Designing a helical minibinder for a Streptomyces DUF192 domain

The chemical problem at this site is to cover exposed hydrophobic side chains without leaving nearby polar groups stranded. The surface is mostly loops, where leucines, prolines and a phenylalanine lie among arginines and backbone groups that need hydrogen bonds once water is pushed aside. The target was a DUF192 domain-containing protein from Streptomyces, and the binder was a 94-residue miniprotein.

Target sequence: MRTWRDGDGTLTVDTDSGAGPEGQAVPLRIAASYRARTKGLLGRDGIEGAMMLTPCGSVHTFRMRFPIDVAYLDRKFTVLAVTTMKPGRLGLPRLRARHVVEAEAGAMERWGVRPGVRLELKAASATAPETS

Starting binder: MKEEKLSDKEKKELKKQLKEFVSSYLEQIEEVDIEEEEEYVAMFADGFRIAAEVAKNPEEFREILEEFLEEALESKITGRQFKFLKKLKERLFN

Co-folded model of the target and the binder:
Amino acid sequence: MRTWRDGDGTLTVDTDSGAGPEGQAVPLRIAASYRARTKGLLGRDGIEGAMMLTPCGSVHTFRMRFPIDVAYLDRKFTVLAVTTMKPGRLGLPRLRARHVVEAEAGAMERWGVRPGVRLELKAASATAPETS
Amino acid sequence: MKEEKLSDKEKKELKKQLKEFVSSYLEQIEEVDIEEEEEYVAMFADGFRIAAEVAKNPEEFREILEEFLEEALESKITGRQFKFLKKLKERLFN
């Protein structure tokens, strides 16, 4: 189940419109561990780039300080749904989702992230992959 | 640990959101081909566990959630819905 690891990476949008905003790739934070997924964007007043929570099929915005865009992704990183969530909300589940990408409200539209679009999410590789 | 109690308005809103969540979850169980039942149950259990930890009042969140899951398990649902919901409740409240 858990093939991802906490860290940094990049997000690229695979659309007819071409490359992502402000260049080829959007900076990505990857929250895979229980602790990282619990922390999420808490304590922040905003976000640059995107954060992926994995595994994840639903999102809450309890204790958040700003609204966010949420993209729900299936196993193949195809966007199932995009919503904008205000703080203090419990999002509906999506049982087909395996990953969630969070970003600044309005960002998904700017990046062309919408249902049916496939995303490329890559972890940054600073050293050889760890095994446990 | 001294958590602030939820106001009546906050409880009403939480109950509404949990009801909508559980209804959507049950509906999707019948519509979606779920490849690995235990994996999906664990994922949503983690999601609820996380939500409770960051909720304004974790104890009240858990109490309200458990009430809704128990109510749903006693309602008119399919065997598949029952199986998934029972497993979810067990992971959260055992």

All structures and binding outcomes here were predicted by computer, and none was measured. In the starting model, binder helix 1 lay along the target loop from R89 to L95. Helix 2 ran from target R75 and R98, past P55 to S58, and on to Y34, H60 and F62. A script chose the substitutions, all in the binder, and each round was built on and compared with the best design so far, the current lead.

Round 1. M43L+A51S changed helix 2, where M43 had packed against target P55, C56 and G57, and A51 against target H60 and F62. The predicted effect was negative, so the starting design remained the lead. Both new residues kept the same neighbors, and binder E13 even gained a salt bridge to target R89. The contacts do not explain the decline, though a serine hydroxyl may be a poor match for that aromatic patch.

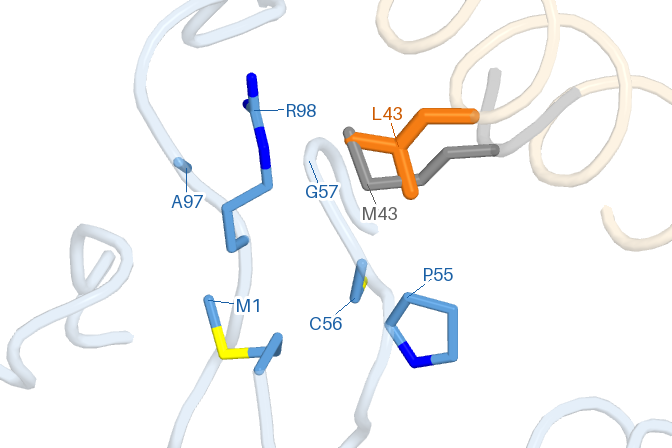
M43L near target P55, C56, G57 and R98, with the old side chain in gray, the new one in orange and target residues in blue. Each close-up shows one of several predicted models, with close polar atoms joined by dashes; some don't hold up in repeat predictions, and the text doesn't count them.

Round 2. G47D added a side chain at a helix 2 position that had made no steady contact with the target. It was predicted to strengthen binding and became the current lead. D47 packed against target C56 and hydrogen-bonded to the backbone of G57 and S58, as well as to the S58 side chain. Binder V54 also picked up contact with target R63. A short carboxylate is a good acceptor for loop NH groups and a serine hydroxyl, so it probably satisfied polar groups that glycine could not reach.

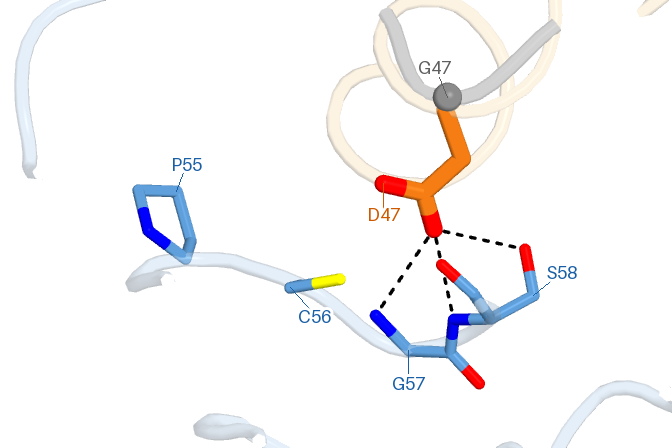
G47D beside target P55, C56, G57 and S58.

Round 3. V32I+V54N replaced two valines. V32, in the loop after helix 1, had touched target L95 and R96, while V54 on helix 2 had rested against target L42, H60, F62 and R63. The predicted effect was strongly negative, and the pair was dropped. The model could not place this variant with confidence, leaving no new contacts to interpret and no way to divide the blame.

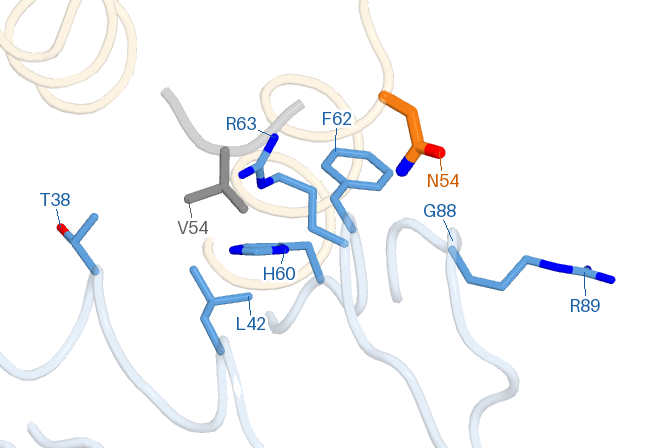
V54N overlaid on the lead's pose, near target T38, L42, H60, F62 and R63.

Round 4. In M43I+V54N, the same asparagine was paired with a change at M43, which in the lead contacted target P55, C56, G57 and R98. V54 had the neighbors just described. This combination was predicted to weaken binding greatly and was discarded. I43 only grazed target S58, N54 retained just F62, and binder E36 lost its salt bridge to target R75. Losses so far apart suggest that helix 2 sat differently as a whole, which says little about either residue alone.

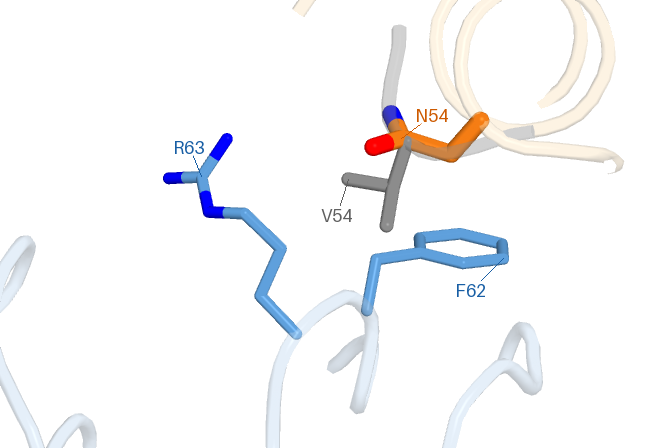
V54N near target F62 and R63, with the earlier binder overlaid on the variant's pose.

Round 5. Y25E put an acid on helix 1 in place of a tyrosine that had packed against target L95. Predicted binding weakened sharply, and the lead was unchanged. No reliable docking arrangement emerged. The likely cost was exchanging a broad ring, well suited to covering a leucine, for a charge that prefers water.

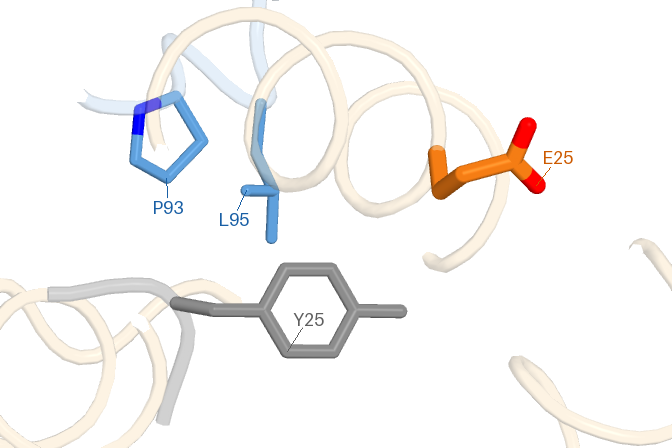
Y25E overlaid on the lead's pose, beside target P93 and L95.

Round 6. E20L+R49M removed two charges. E20 on helix 1 had only brushed target L92, and R49 on helix 2 had lain against target Y34. The pair had a large negative predicted effect and was not kept. L20 found no lasting partner, and M49 hardly reached Y34. Arginine can lay its flat, charged end against an aromatic ring, which may be what methionine lacked, although L20 could also have contributed.

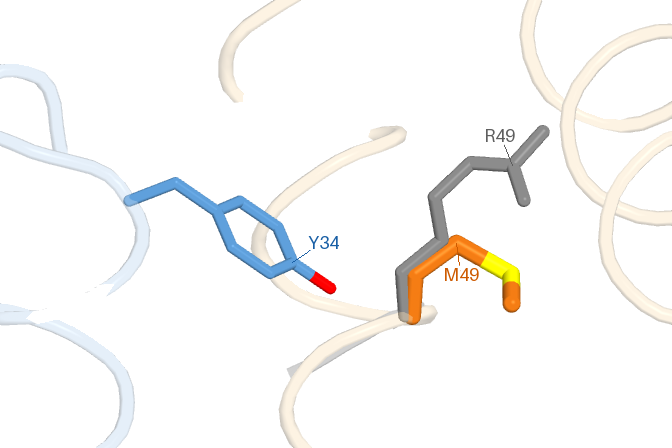
R49M next to target Y34.

Round 7. L18Y+F21A altered helix 1, where L18 had contacted target L90 and F21 had spanned target S58, L90, L92 and P93. Binding was predicted to be much weaker, so the lead stood. Y18 still met L90, but A21 only skimmed target G91, L92 and P93. Binder S24 lost target P93 and binder R49 lost target Y34, although binder E36 gained a salt bridge to target R98. A gap left by the phenyl ring is the most plausible cause, but F21A was not tested alone.

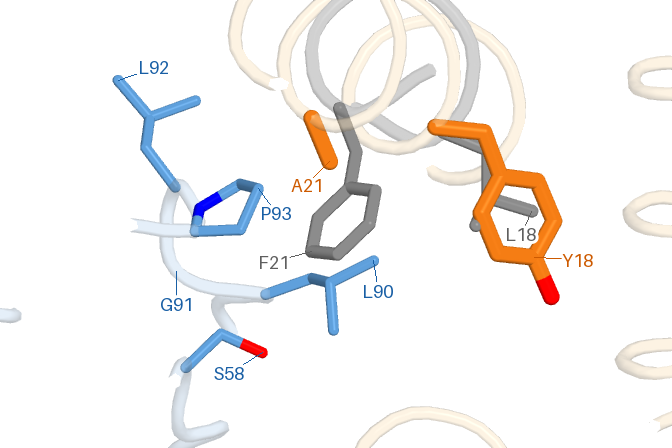
L18Y+F21A near target S58, L90, G91, L92 and P93.

Round 8. R49L changed only the arginine that lay against target Y34. The predicted effect was strongly negative, and the variant was set aside. Its position on the target was too uncertain for contacts to be read. Together with round 6, this suggests that a merely hydrophobic side chain cannot replace R49, whose reach, charge or both may matter.

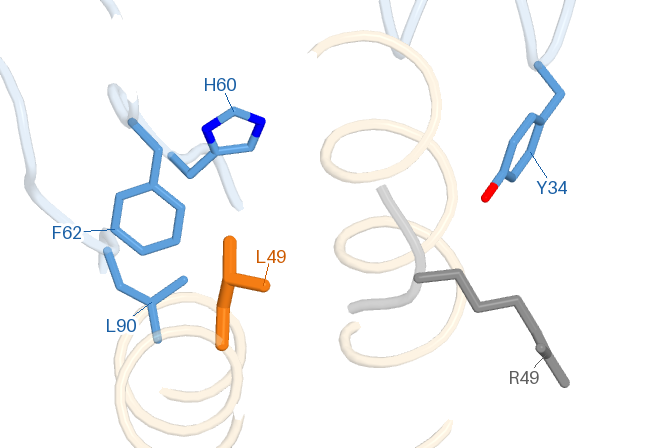
R49L overlaid on the lead's pose, with target Y34, H60, F62 and L90.

Round 9. Y40K+A55L replaced a helix 2 tyrosine that had packed on target L95 and an alanine just beyond that helix that had touched target F62. Predicted binding was essentially unchanged, and the lead stayed. K40 hydrogen-bonded to the backbone of target L95 and A97, while L55 kept the F62 contact. Binder M43 lost target R98, and binder F61 lost target F62. New polar bonds may have offset lost packing, and the ring at position 40 appeared dispensable.

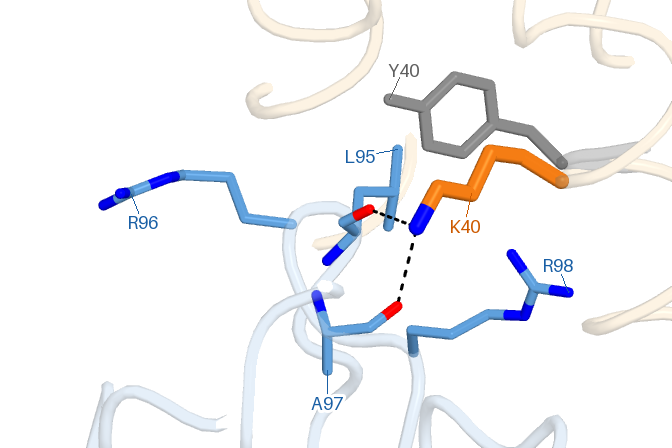
Y40K beside target L95, R96, A97 and R98.

Round 10. D47N+V54P changed the aspartate bonded to target G57 and S58, along with the valine against target L42, H60, F62 and R63. The pair was predicted to weaken binding severely and was not carried forward. N47 kept only a hydrogen bond to the S58 backbone. P54 lost F62 but retained the other neighbors and made a backbone hydrogen bond to R63. Binder F21 gained target G91, and binder M43 lost target R98. A neutral amide probably holds that loop less well than a carboxylate, but proline could also have strained the end of helix 2.

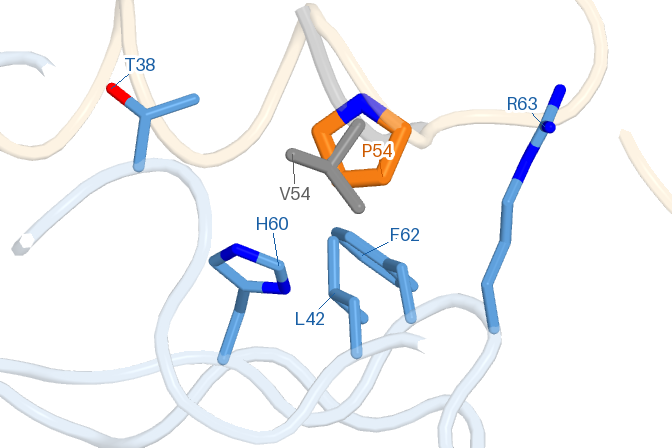
V54P among target T38, L42, H60, F62 and R63.

Round 11. Q17L+E35R involved one residue from each of the first two helices. Q17 had packed against target R89 and L90 and hydrogen-bonded to the L90 backbone, whereas E35 had no regular target contact. The predicted effect was very negative, leaving the lead in place. The model gave no trustworthy complex. Leucine cannot make the glutamine's side-chain hydrogen bond, and R35 added positive charge near an arginine-rich surface, so either could have been responsible.

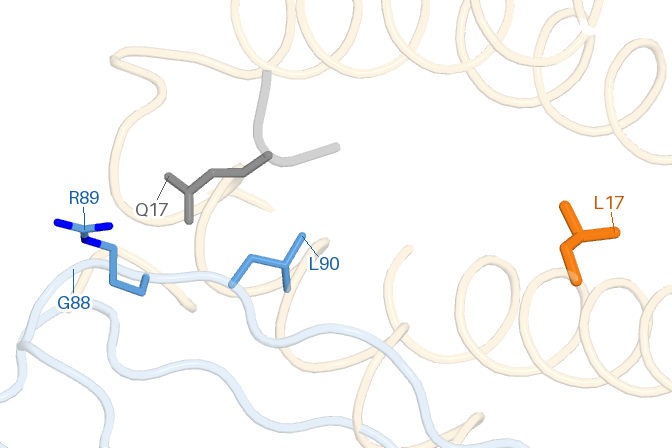
Q17L overlaid on the lead's pose, near target G88, R89 and L90.

Round 12. F44Q replaced a helix 2 phenylalanine that had nestled against target G57, P93 and L95. On its own it was predicted to weaken binding greatly, and it was rejected. Q44 made only glancing contact with P93 and L95. The ring had bridged two target loops, and a flexible polar amide probably could not fill that largely nonpolar space.

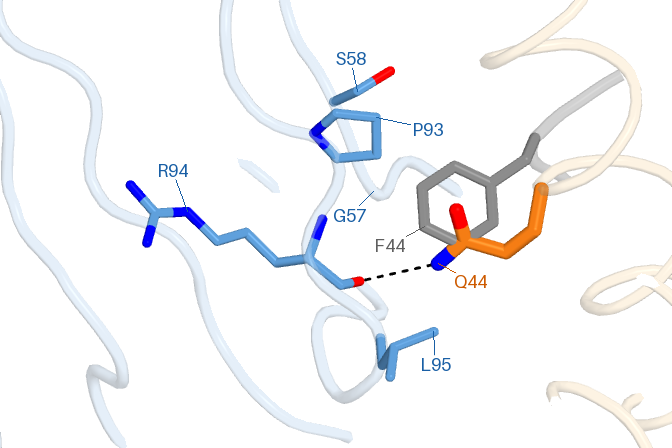
F44Q among target G57, S58, P93, R94 and L95.

Round 13. E20A+A55V revisited the glutamate at the edge of target L92 and the alanine against target F62. The predicted effect was negative, and neither substitution was kept. Both new residues had much the same contacts as the old. Binder E36 gained a salt bridge to target R98, and binder F61 lost target F62. That loss had also occurred in round 9 without a net penalty, so the contacts offer no clear explanation.

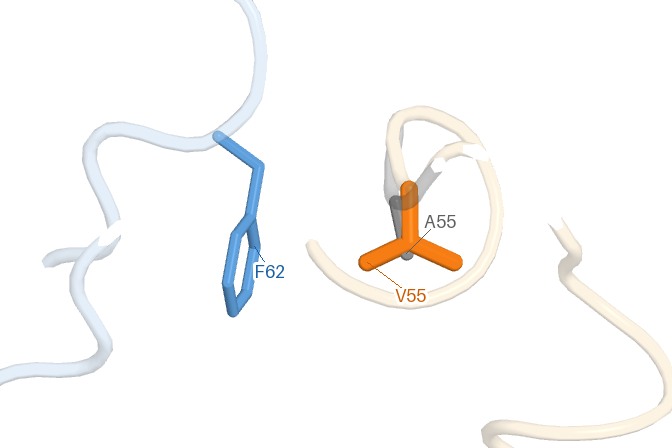
A55V next to target F62.

Round 14. M43I+F48L changed two helix 2 residues. M43 had contacted target P55, C56, G57 and R98, while F48 had no steady contact with the target. This pair was predicted to strengthen binding and became the current lead, with D47 retained. I43 packed on just P55 and C56, and L48 stayed off the target. However, binder F44 gained target R94, and binder D47 now packed against target S58. The helix may have settled more snugly, though neither substitution can be credited separately.

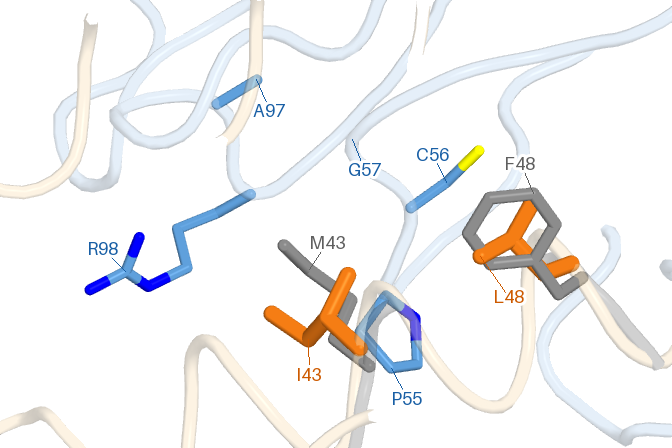
M43I+F48L, with target P55, C56, G57, A97 and R98.

Round 15. D46S shortened a helix 2 residue that had packed on target Y34 and formed a salt bridge with target R37. The predicted effect was neutral, so the lead kept D46. S46 hydrogen-bonded to R37 but no longer packed on Y34, and binder F21 lost target L92. A small polar partner for that arginine seemed sufficient even without a charge.

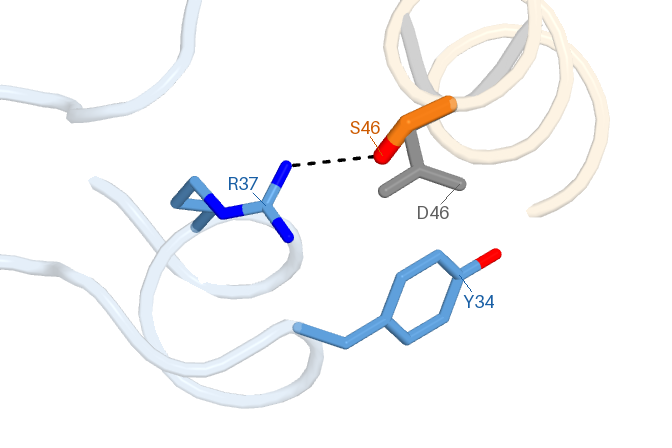
D46S beside target Y34 and R37.

Round 16. I29H+D46E lengthened that same aspartate, the partner of target Y34 and R37, and replaced a helix 1 isoleucine that had scarcely touched target L95. Predicted binding fell steeply, and the pair was dropped. No dependable bound structure was obtained. Histidine may have disturbed the binder's own packing, or glutamate may have been too long, but this round could not distinguish the two.

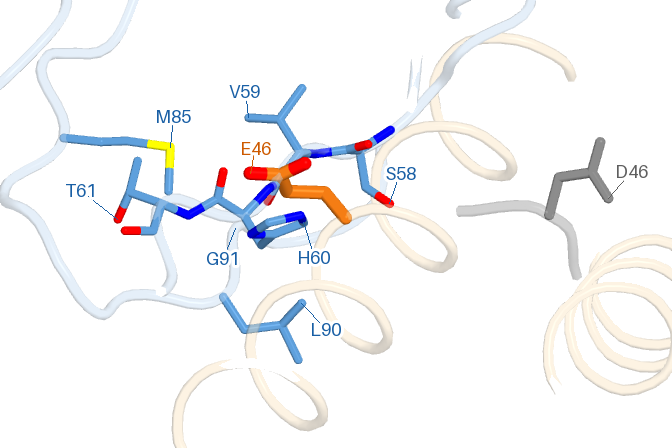
D46E overlaid on the lead's pose, with target S58, H60, T61, L90 and G91 among the residues drawn.

Round 17. F21Y+K56E added a hydroxyl to the ring lying against target S58, L90, L92 and P93, and reversed the charge of a loop lysine at the fringe of target R63. The pair made no appreciable difference to predicted binding and was not adopted. Y21 kept the packing, added target G91 and hydrogen-bonded to S58, while binder F44 lost contact with S58. E56 remained peripheral. Keeping an aromatic ring probably preserved what mattered, and the extra hydrogen bond brought no evident net gain.

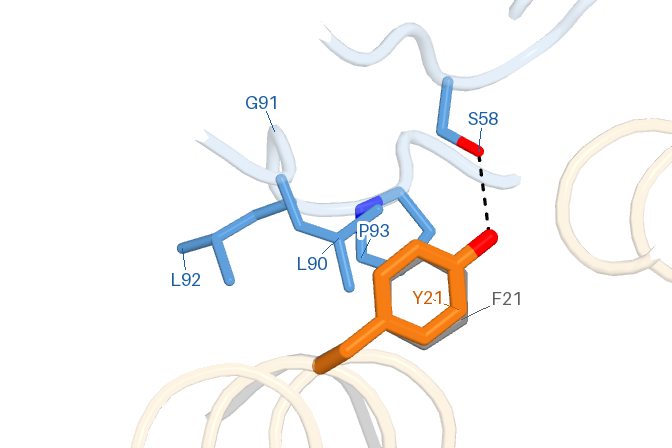
F21Y among target S58, L90, G91, L92 and P93.

Round 18. Y40I+V54N changed both ends of helix 2. In the current lead, Y40 packed on target L95 and R98, and V54 packed on target L42, H60, F62 and R63, with a backbone hydrogen bond to R63. The predicted effect was positive, making this the new lead. I40 kept L95, and binder F21 lost target L92. N54 gave up packing on F62 and R63 but retained L42, H60 and the R63 backbone bond, and it added hydrogen bonds to target H60 and the T38 backbone. An amide plausibly suits this partly polar pocket when the helix is seated to reach those partners. Given rounds 3 and 4, any benefit seems to depend on the surrounding sequence, and I40 may share the credit.

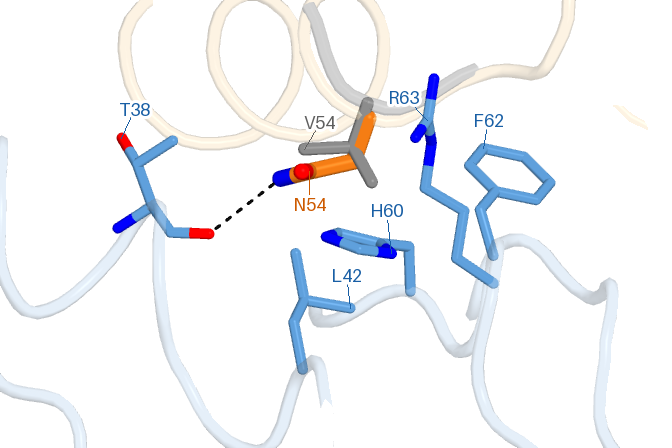
V54N among target T38, L42, H60, F62 and R63.

The round 18 design was the best overall, carrying Y40I+M43I+G47D+F48L+V54N. Its interface was modelled with confidence, and it was predicted to bind far more strongly than the starting design.

Final binder: MKEEKLSDKEKKELKKQLKEFVSSYLEQIEEVDIEEEEEIVAIFADDLRIAAENAKNPEEFREILEEFLEEALESKITGRQFKFLKKLKERLFN

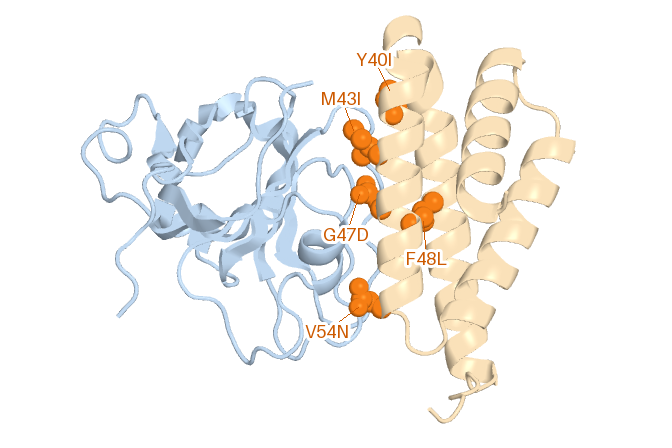
The final complex, with the target in pale blue, the binder in pale orange and side chains that differ from the start as orange spheres.

For this target, the predictions favor aromatic cover of the hydrophobic loop from L90 to L95, supplied by binder F21, Y25 and F44, with tyrosine apparently tolerated at 21. They also favor aspartate at binder position 47 to bond with target G57 and S58, and arginine at 49 against target Y34. Binder Q17 and Q28 bonded to the target backbone in the final model, while E13, E36 and E39 paired with target arginines. Position 46 accepted either aspartate or serine opposite target R37.

Isoleucine at binder positions 40 and 43, leucine at 48 and asparagine at 54 were favored as combinations. I43 and N54 had fared badly together in an earlier background, so they should not be assumed to transfer independently. The clearest things the predictions advise against are charged or polar replacements for the rings at 25 and 44, and an aliphatic replacement for R49. Shrinking F21, or removing the polar bonding of Q17 or the charge of D47, also looked risky, though that evidence came from paired substitutions.